# Mutating a nanobody against a DUF3077 domain-containing protein

The target is a DUF3077 domain-containing protein from Pseudomonadaceae.

Target sequence: MTGLDSDCKEALRYAIRNCPARTTGQLAAIDYAERAIRHGLNALSPLEQKTLALELGFWLTHYQRIQECSAPGPADVETAQTPALSPTSKID

Starting nanobody, numbered sequentially along its chain: DVQLVESGGGLVHPGGSLRLSCAASGRTDDIYLMGWFRQAPGKDREFVAAINFSSGRPYYADSVQGRFTISRDNDKNSVYLQMNSLKPEDTAVYYCAAYVSGYYYGSYDDKDYWGRGTQVTVSS

This is the structural model for those sequences.
């Protein structure tokens, strides 16, 4: 597997569009998400992946819930509801 | 530690231009992003523009897209914000900020560095 599937890419694009970028950490996470779209998650270090999940997890979770309204299947999502979000969400 | 010093703020009429500068000093080798946030009285701080120091990729808030241009000088560890077509809504204190990739330092909590800010006032 050499890249992200299209659902994962769309979730990342959604997060990029909707994150307000109120902190430099959120900005870094947006930049990480852009690299992951282009080159896959393996282009990110484990720390960068953690930052992406921490800062963008709220919007990734919200994307999953939108998809659940249009398709069957559960989504496993953990979120913190502040600008510095934490939980990892399913990306692929 | 990274220290950030802003300059270039001032008073300008609507439609005018200003150029902000921010110089980083100290332990600058691992700066990943530098950029600008602003805060108007009674409002939350908001993102303005940032640039990736490795790739040169710029990022802009929707409210400044097309009017502001961010650039970098890696040799001077500096970023510049060219602000054109200024509006009264752009009046704020502008803060330089840096994100440092901290894996080698062992602490993630110290990745954000901020300057003291420079006032930009757009008024008739």
């Amino acid at each position: 597997m050499t890249g992200l599937d299209s659902d994962c890419k769309e979730a990342l694009r959604y997060a990029i569009r909707n994150c307000p970028a109120r902190t430099t950490g959120q900005l870094a996470a947006i930049d990480y998400a852009e690299r992951a779209i282009r080159h896959g998650l393996n282009a990110l270090s484990p720390l960068e992946q953690k930052t992406l999940a921490l800062e963008l997890g709220f919007w990734l979770t919200h994307y999953q819930r939108i998809q659940e309204c249009s398709a069957p299947g559960p989504a496993d999502v953990e979120t913190a509801q502040t600008p510095a979000l934490s939980p990892t969400s399913k990306i692929d | 530690d990274v220290q950030l010093v802003e300059s270039g703020g001032g008073l300008v009429h609507p439609g005018g231009s200003l150029r902000l500068s921010c110089a980083a000093s100290g332990r600058t080798d691992d700066i990943y992003l530098m950029g600008w946030f602003r805060q108007a009285p009674g409002k939350d701080r908001e993102f303005v523009a940032a640039i990736n120091f490795s790739s040169g990729r710029p990022y802009y808030a929707d409210s400044v897209q097309g009017r502001f241009t961010i650039s970098r000088d890696n040799d001077k560890n500096s970023v510049y914000l060219q602000m054109n077509s200024l509006k009264p809504e752009d009046t704020a204190v502008y803060y330089c900020a840096a994100y440092v990739s901290g894996y080698y330092y062992g602490s993630y909590d110290d990745k954000d560095y901020w300057g003291r800010g420079t006032q930009v006032t757009v008024s008739s």

All structures and outcomes here are computed predictions, and nothing has been measured in a lab.

## Design 1: Ser101Gln

The starting nanobody is the first template, the design to beat. What does Ser101Gln in its CDR3 do?

Result: Predicted affinity rises, and this design becomes the template. Ser101 has no stable target contact, whereas Gln101 hydrogen-bonds to target Tyr32 and Glu48. The longer amide side chain probably spans a gap that serine cannot.

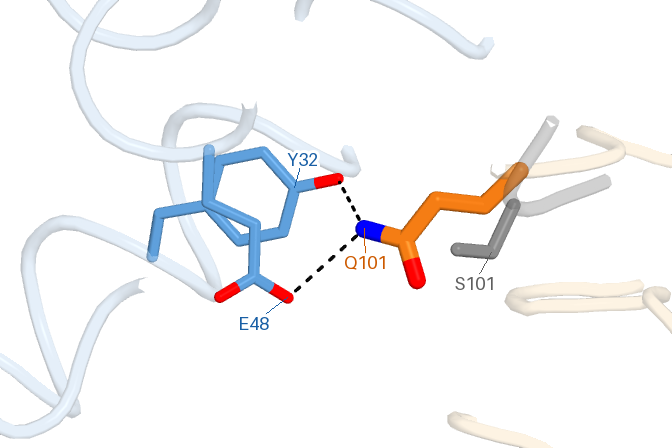
Ser101Gln, with the old side chain in gray, the new one in orange and target Tyr32 and Glu48 in blue. In every panel, a dashed line is a polar contact in that particular model; the text goes by what most predictions agree on, which may be fewer bonds.

## Design 2: Tyr59Asp

How does Tyr59Asp in CDR2 compare with the template?

Result: It ranks lower and is dropped. Tyr59 lies against target Asp31 and hydrogen-bonds to it, while Asp59 makes no lasting contact. The nanobody shifts, picking up contacts with target Arg22 and Thr24. These apparently cannot make up for losing the tyrosine and placing an acid near target Asp31.

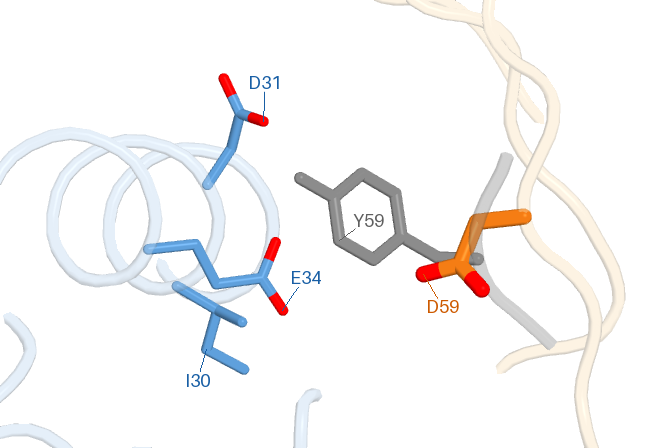
Tyr59Asp with target Ile30, Asp31 and Glu34.

## Design 3: Asp110Glu

Asp110Glu lengthens a CDR3 acid by one carbon. Does that matter?

Result: Predicted binding is improved, and Glu110 joins the template. Asp110 only grazes target Thr51. With a shift in pose, Glu110 hydrogen-bonds to target Tyr32 and Thr51 and rests against Leu47. The charge is the same, so reach is the likely advantage.

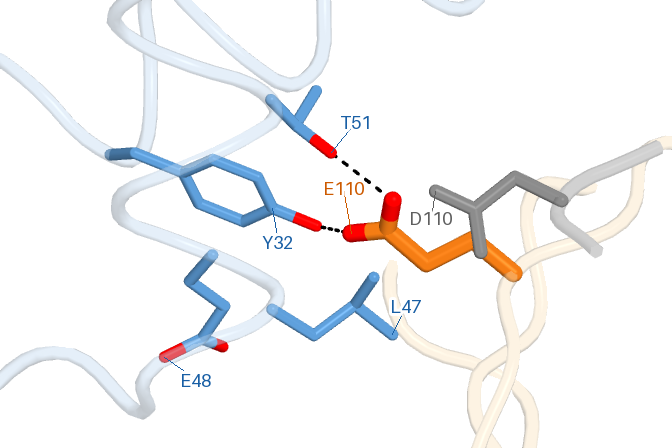
Asp110Glu with target Tyr32, Leu47, Glu48 and Thr51.

## Design 4: Tyr59Trp

What happens when Tyr59Trp puts a larger aromatic group in CDR2?

Result: Predicted affinity falls sharply, so Tyr59 stays. Tyrosine contacts target Ile30 and Asp31 and hydrogen-bonds to the latter. Tryptophan lies against target Leu27 and Asp31 without that bond, suggesting that aromatic bulk cannot replace a well-placed hydroxyl.

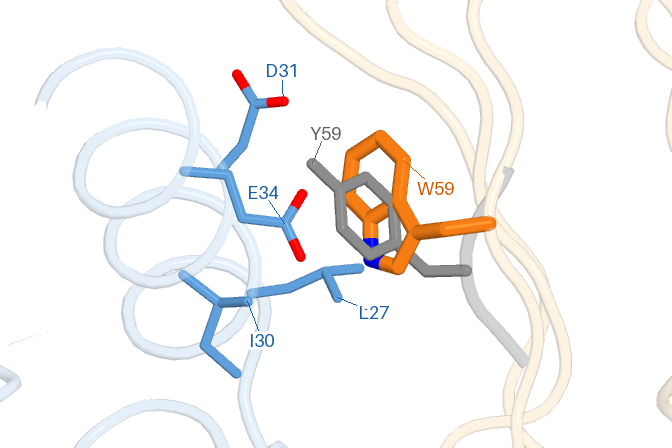
Tyr59Trp with target Leu27, Ile30, Asp31 and Glu34.

## Design 5: Glu110Ala

Glu110Ala trims a CDR3 side chain to a methyl group. How does the design fare?

Result: It comes out behind in the prediction, and Glu110 is kept. The hydrogen bonds to target Tyr32 and Thr51 disappear, and alanine only brushes Leu47. Like the aspartate comparison, this points to a need for a long, polar side chain.

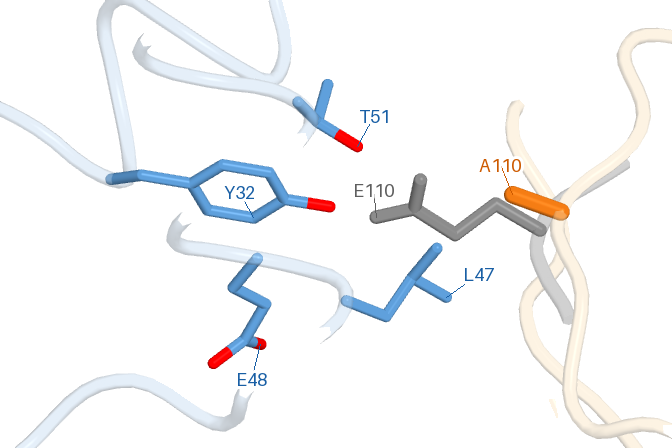
Glu110Ala with target Tyr32, Leu47, Glu48 and Thr51.

## Design 6: Tyr32Phe + Glu110Ile + Asp112Ser

What is the joint effect of Tyr32Phe + Glu110Ile + Asp112Ser, in CDR1 and CDR3?

Result: Predicted binding is greatly reduced, and none is retained. In the template, binder Tyr32 hydrogen-bonds to target Asp31 and Arg35, Glu110 to target Tyr32 and Thr51, and Asp112 to target Thr24. The variant cannot be placed reliably on the target. Disrupting these polar links may be why, but no single mutation can be blamed from this design.

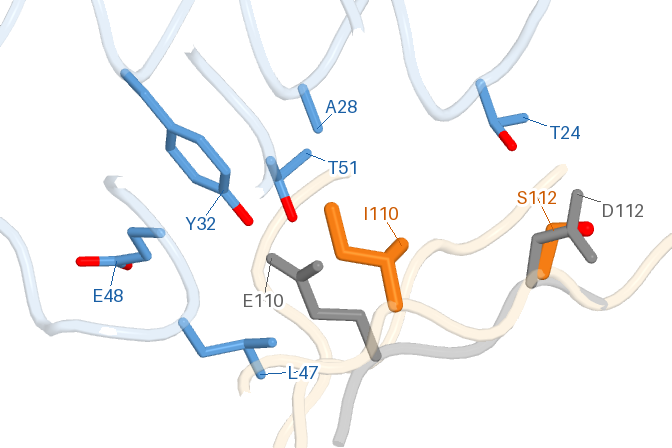
Glu110Ile + Asp112Ser laid onto the template's pose, with target Thr24, Tyr32, Leu47 and Thr51.

## Design 7: Ala50Leu

Where does Ala50Leu, which adds hydrophobic bulk to CDR2, rank?

Result: It ranks far lower, and the template stands. Ala50 sits against target Leu27, and with leucine there is no dependable model of the complex. Although the chemistry matches, there may be room for only a small side chain.

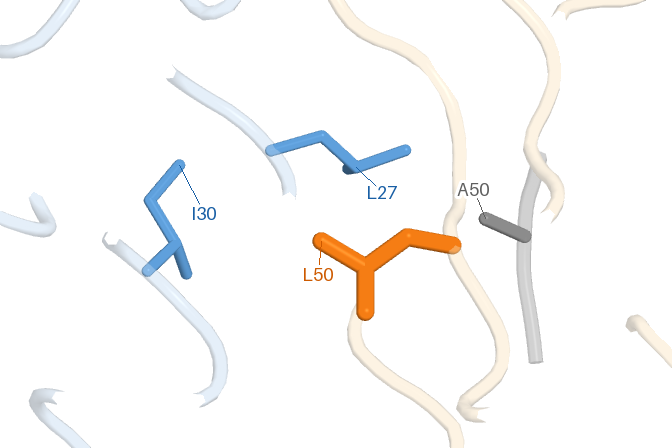
Ala50Leu with target Leu27 and Ile30.

## Design 8: Tyr32Ile + Tyr59Gly + Gln101Ile

Tyr32Ile + Tyr59Gly + Gln101Ile alters every CDR. What follows?

Result: Predicted affinity falls steeply, and the design is set aside. The mutations remove the groups that hydrogen-bond binder Tyr32 to target Asp31 and Arg35, Tyr59 to target Asp31, and Gln101 to target Tyr32 and Glu48. The new pose is too uncertain to read contacts from, and the individual effects cannot be separated.

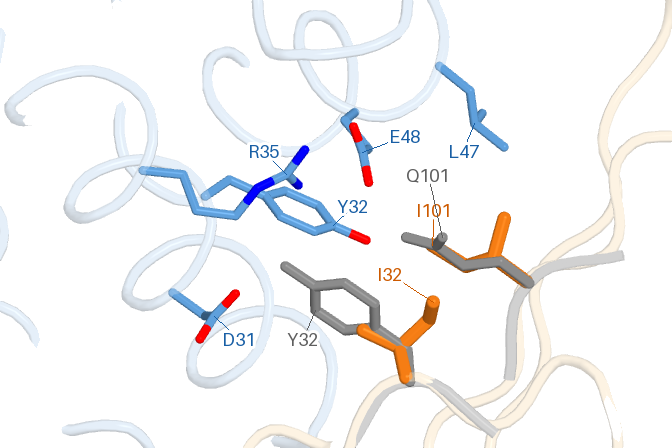
Tyr32Ile + Gln101Ile laid onto the template's pose, with target Asp31, Tyr32, Arg35 and Glu48.

## Design 9: Asn52Lys

What does a positive charge in CDR2, through Asn52Lys, do?

Result: Predicted binding is reduced, and lysine is not adopted. Asn52 hydrogen-bonds to target Asp31. Lys52 lies against that residue and forms a salt bridge with it, but also approaches target Arg35, while binder Ala50 loses contact with target Leu27. Repulsion from the arginine may outweigh the new charge pair.

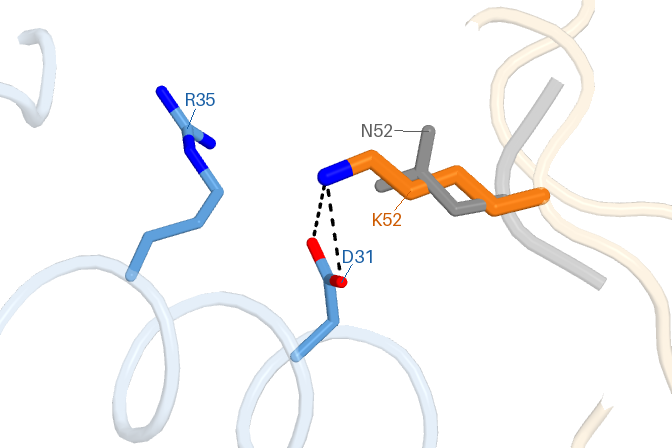
Asn52Lys with target Asp31 and Arg35.

## Design 10: Tyr99Met

Tyr99Met exchanges a CDR3 ring for a flexible chain. How does it compare?

Result: The design ranks lower, leaving the template as it is. Tyr99 covers target Thr24, Gly25 and Ala28, whereas methionine only skims target Ala28 and Tyr32. A flat ring probably fits this patch of small helical residues better.

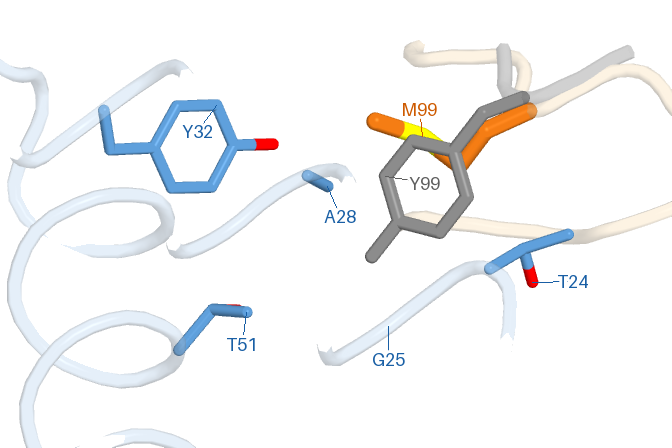
Tyr99Met with target Thr24, Gly25, Ala28 and Tyr32.

## Design 11: Tyr32Glu

How does the prediction respond to Tyr32Glu in the binder's CDR1?

Result: The design comes out far behind and is discarded. Binder Tyr32 rests against target Asp31 and Tyr32 and hydrogen-bonds to Asp31 and Arg35, while the variant has no trustworthy pose. Glutamate could in principle pair with the arginine, but it lacks the ring and may be repelled by the aspartate.

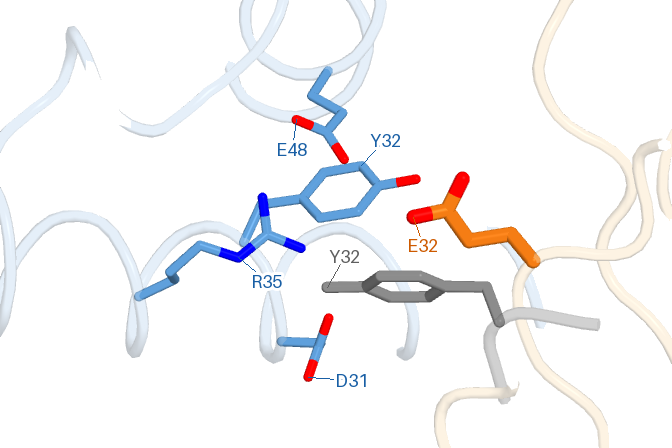
Binder Tyr32Glu with target Asp31, Tyr32, Arg35 and Glu48.

## Design 12: Tyr59Asn

What comes of Tyr59Asn, which puts a small, neutral amide in CDR2?

Result: Predicted affinity falls a long way, and tyrosine remains. Asn59 gives up the contacts with target Ile30 and Asp31, including the hydrogen bond, and hardly reaches Leu27. With aspartate and tryptophan also behind, the position seems to need tyrosine's combination of shape and hydroxyl.

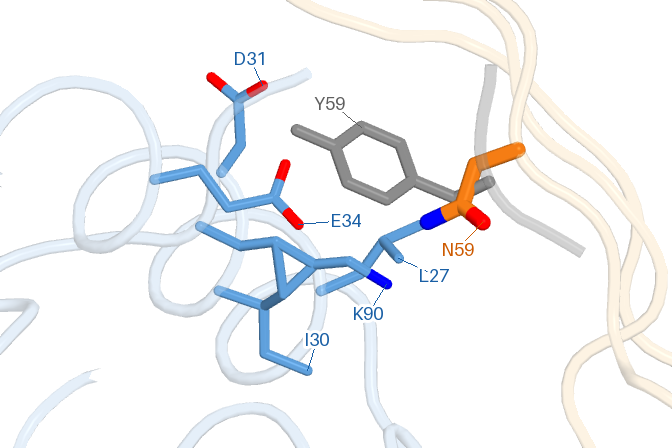
Tyr59Asn with target Leu27, Ile30, Asp31 and Glu34.

## Design 13: Asn52Ile

Asn52Ile makes a polar CDR2 position hydrophobic. What is the effect?

Result: This design comes out ahead in the prediction and becomes the template. Ile52 trades the hydrogen bond to target Asp31 for packing against it, and binder Arg57 gains contact with target Glu34. A snug, uncharged side chain may suit this spot because it avoids the repulsion lysine would meet from target Arg35.

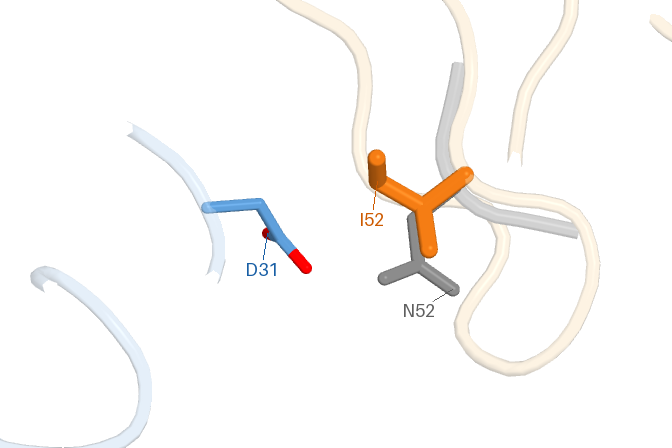
Asn52Ile with target Asp31.

## Design 14: Ala50Val + Ala97Asn + Tyr99Val

How does Ala50Val + Ala97Asn + Tyr99Val, spanning CDR2 and CDR3, fare?

Result: It ranks far lower, and nothing is carried forward. In the template, Ala50 meets target Leu27, Ala97 grazes target Thr24, and Tyr99 covers target Thr24, Gly25 and Ala28. No reliable arrangement emerges for the variant. Crowding at either alanine and loss of the ring are all plausible causes.

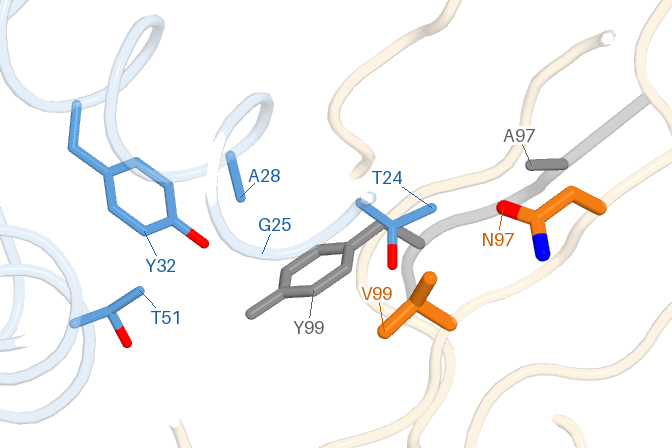
Ala97Asn + Tyr99Val with target Thr24, Gly25 and Ala28.

## Design 15: Tyr32Phe

On its own, Tyr32Phe removes a hydroxyl from the binder's CDR1. What happens?

Result: Predicted binding is sharply reduced, so the tyrosine stays. Phenylalanine lies against target Ala28, Asp31 and Tyr32 but cannot hydrogen-bond to Asp31 or Arg35. Some packing elsewhere, on target Thr24, Leu27 and Thr51, is lost too. The hydroxyl therefore looks like an anchor for the wider interface.

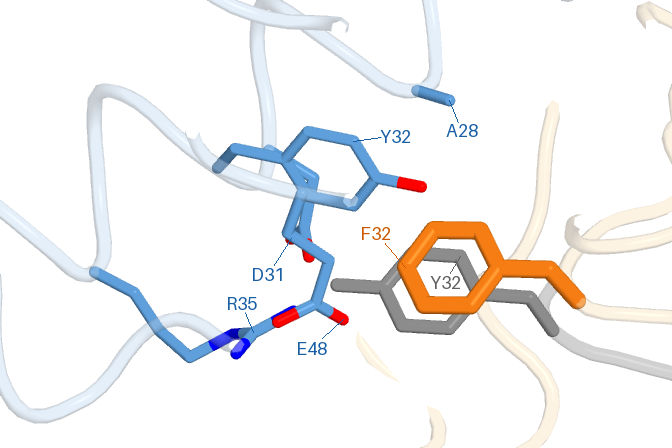
Binder Tyr32Phe with target Ala28, Asp31, Tyr32 and Arg35.

## Design 16: Tyr99His

What does the smaller, polar ring of Tyr99His do in CDR3?

Result: Predicted binding is essentially unchanged, and the template is not replaced. Histidine keeps contact with target Thr24 and Ala28, loses Gly25 and adds a hydrogen bond to Thr24. Binder Ala50 and Trp114 also lose packing, so the gain and losses may cancel.

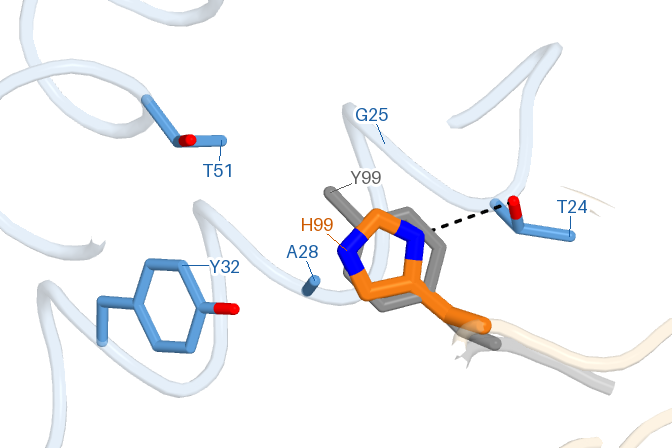
Tyr99His with target Thr24, Gly25 and Ala28.

## Design 17: Pro58Thr

Does Pro58Thr, which replaces a rigid CDR2 residue, move the prediction?

Result: The design ranks about level with the template, which stays in place. Neither side chain makes a persistent target contact, which probably explains the indifference.

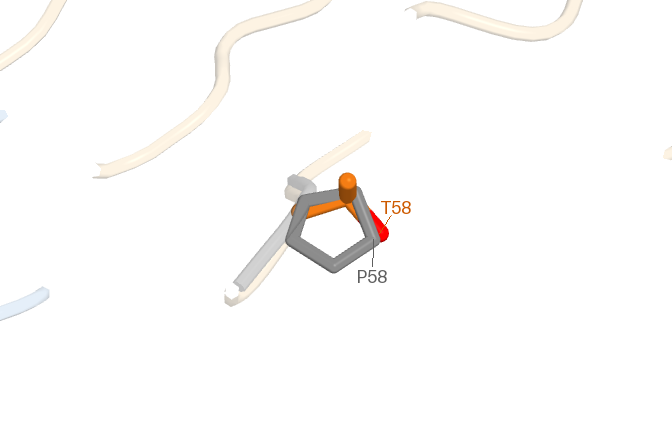
Pro58Thr, with no target residue near enough to draw.

## Design 18: Pro58Thr + Tyr99His + Asp112Glu

Pro58Thr + Tyr99His + Asp112Glu joins the previous two mutations to a longer CDR3 acid. How does the combination do?

Result: Predicted affinity rises, and all three enter the template. Thr58 still makes no stable contact. His99 and Glu112 each hydrogen-bond to both the side chain and backbone of target Thr24, where Tyr99 only packed and Asp112 had no backbone bond. Binder Phe37 and Trp114 lose contact with that threonine. Since the other two mutations are neutral alone, Asp112Glu may contribute, but it is untested by itself and the gain belongs to the combination.

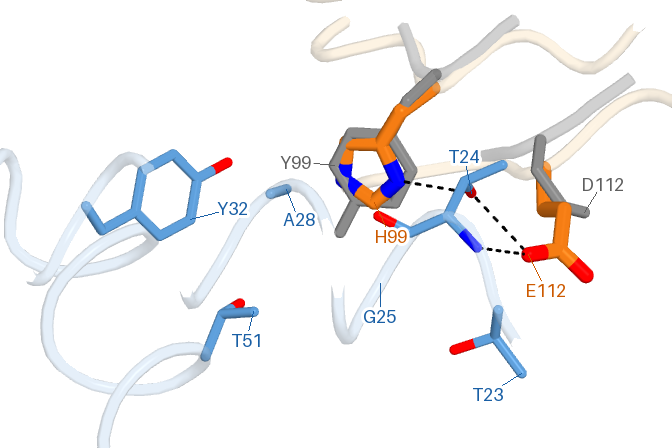
Tyr99His + Asp112Glu with target Thr23, Thr24, Gly25 and Ala28.

## Design 19: Ala97Glu

What follows when Ala97Glu places an acid at the start of CDR3?

Result: Predicted affinity falls steeply, and Ala97 is kept. Both side chains only brush target Thr24. With glutamate, however, binder His99 loses its hydrogen bonds to that threonine, and Glu112 switches its backbone bond to target Gly25. The larger, charged residue appears to act by unsettling its neighbours.

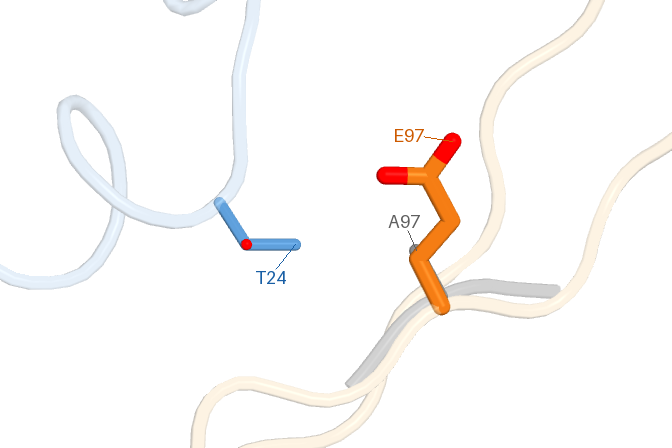
Ala97Glu with target Thr24.

## The best design and what this target wants

Design 18 is the best overall. It carries Asn52Ile + Pro58Thr + Tyr99His + Ser101Gln + Asp110Glu + Asp112Glu, ranks far higher than the starting nanobody and has a confidently predicted interface.

Final sequence: DVQLVESGGGLVHPGGSLRLSCAASGRTDDIYLMGWFRQAPGKDREFVAAIIFSSGRTYYADSVQGRFTISRDNDKNSVYLQMNSLKPEDTAVYYCAAHVQGYYYGSYDEKEYWGRGTQVTVSS

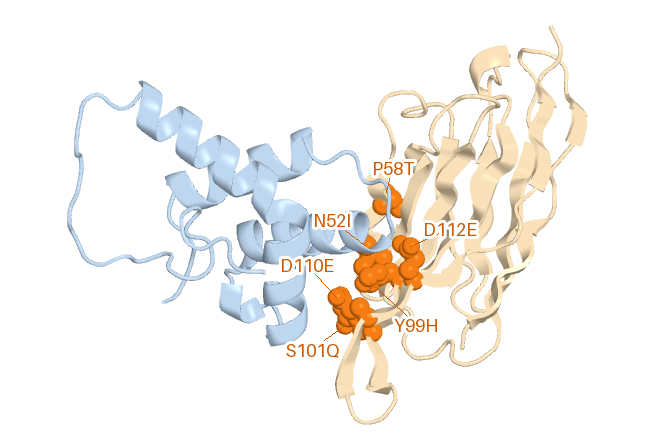
The final complex, with the target in pale blue, the binder in pale orange and side chains that differ from the start as orange spheres.

The predictions favor tyrosines at binder positions 32 and 59, with rings against the target helix and hydroxyls bonded to target Asp31 and, from position 32, Arg35. Beside them, position 52 does best with an uncharged packing residue, isoleucine.

In CDR3 they favor polar side chains with reach: Gln101 for target Tyr32 and Glu48, and Glu110 for target Tyr32 and Thr51. Position 99 prefers a ring, and His99 with Glu112 holds target Thr24 through hydrogen bonds. Binder Leu33, Phe37 and Phe47 gather around target Leu27, while binder Asp44 and Arg57 form salt bridges with target Arg22 and Asp31 respectively, though no design tests these positions.

The predictions argue against replacing either anchoring tyrosine, enlarging binder Ala50 or Ala97, shortening Glu110, or putting a positive charge at position 52, close to target Arg35.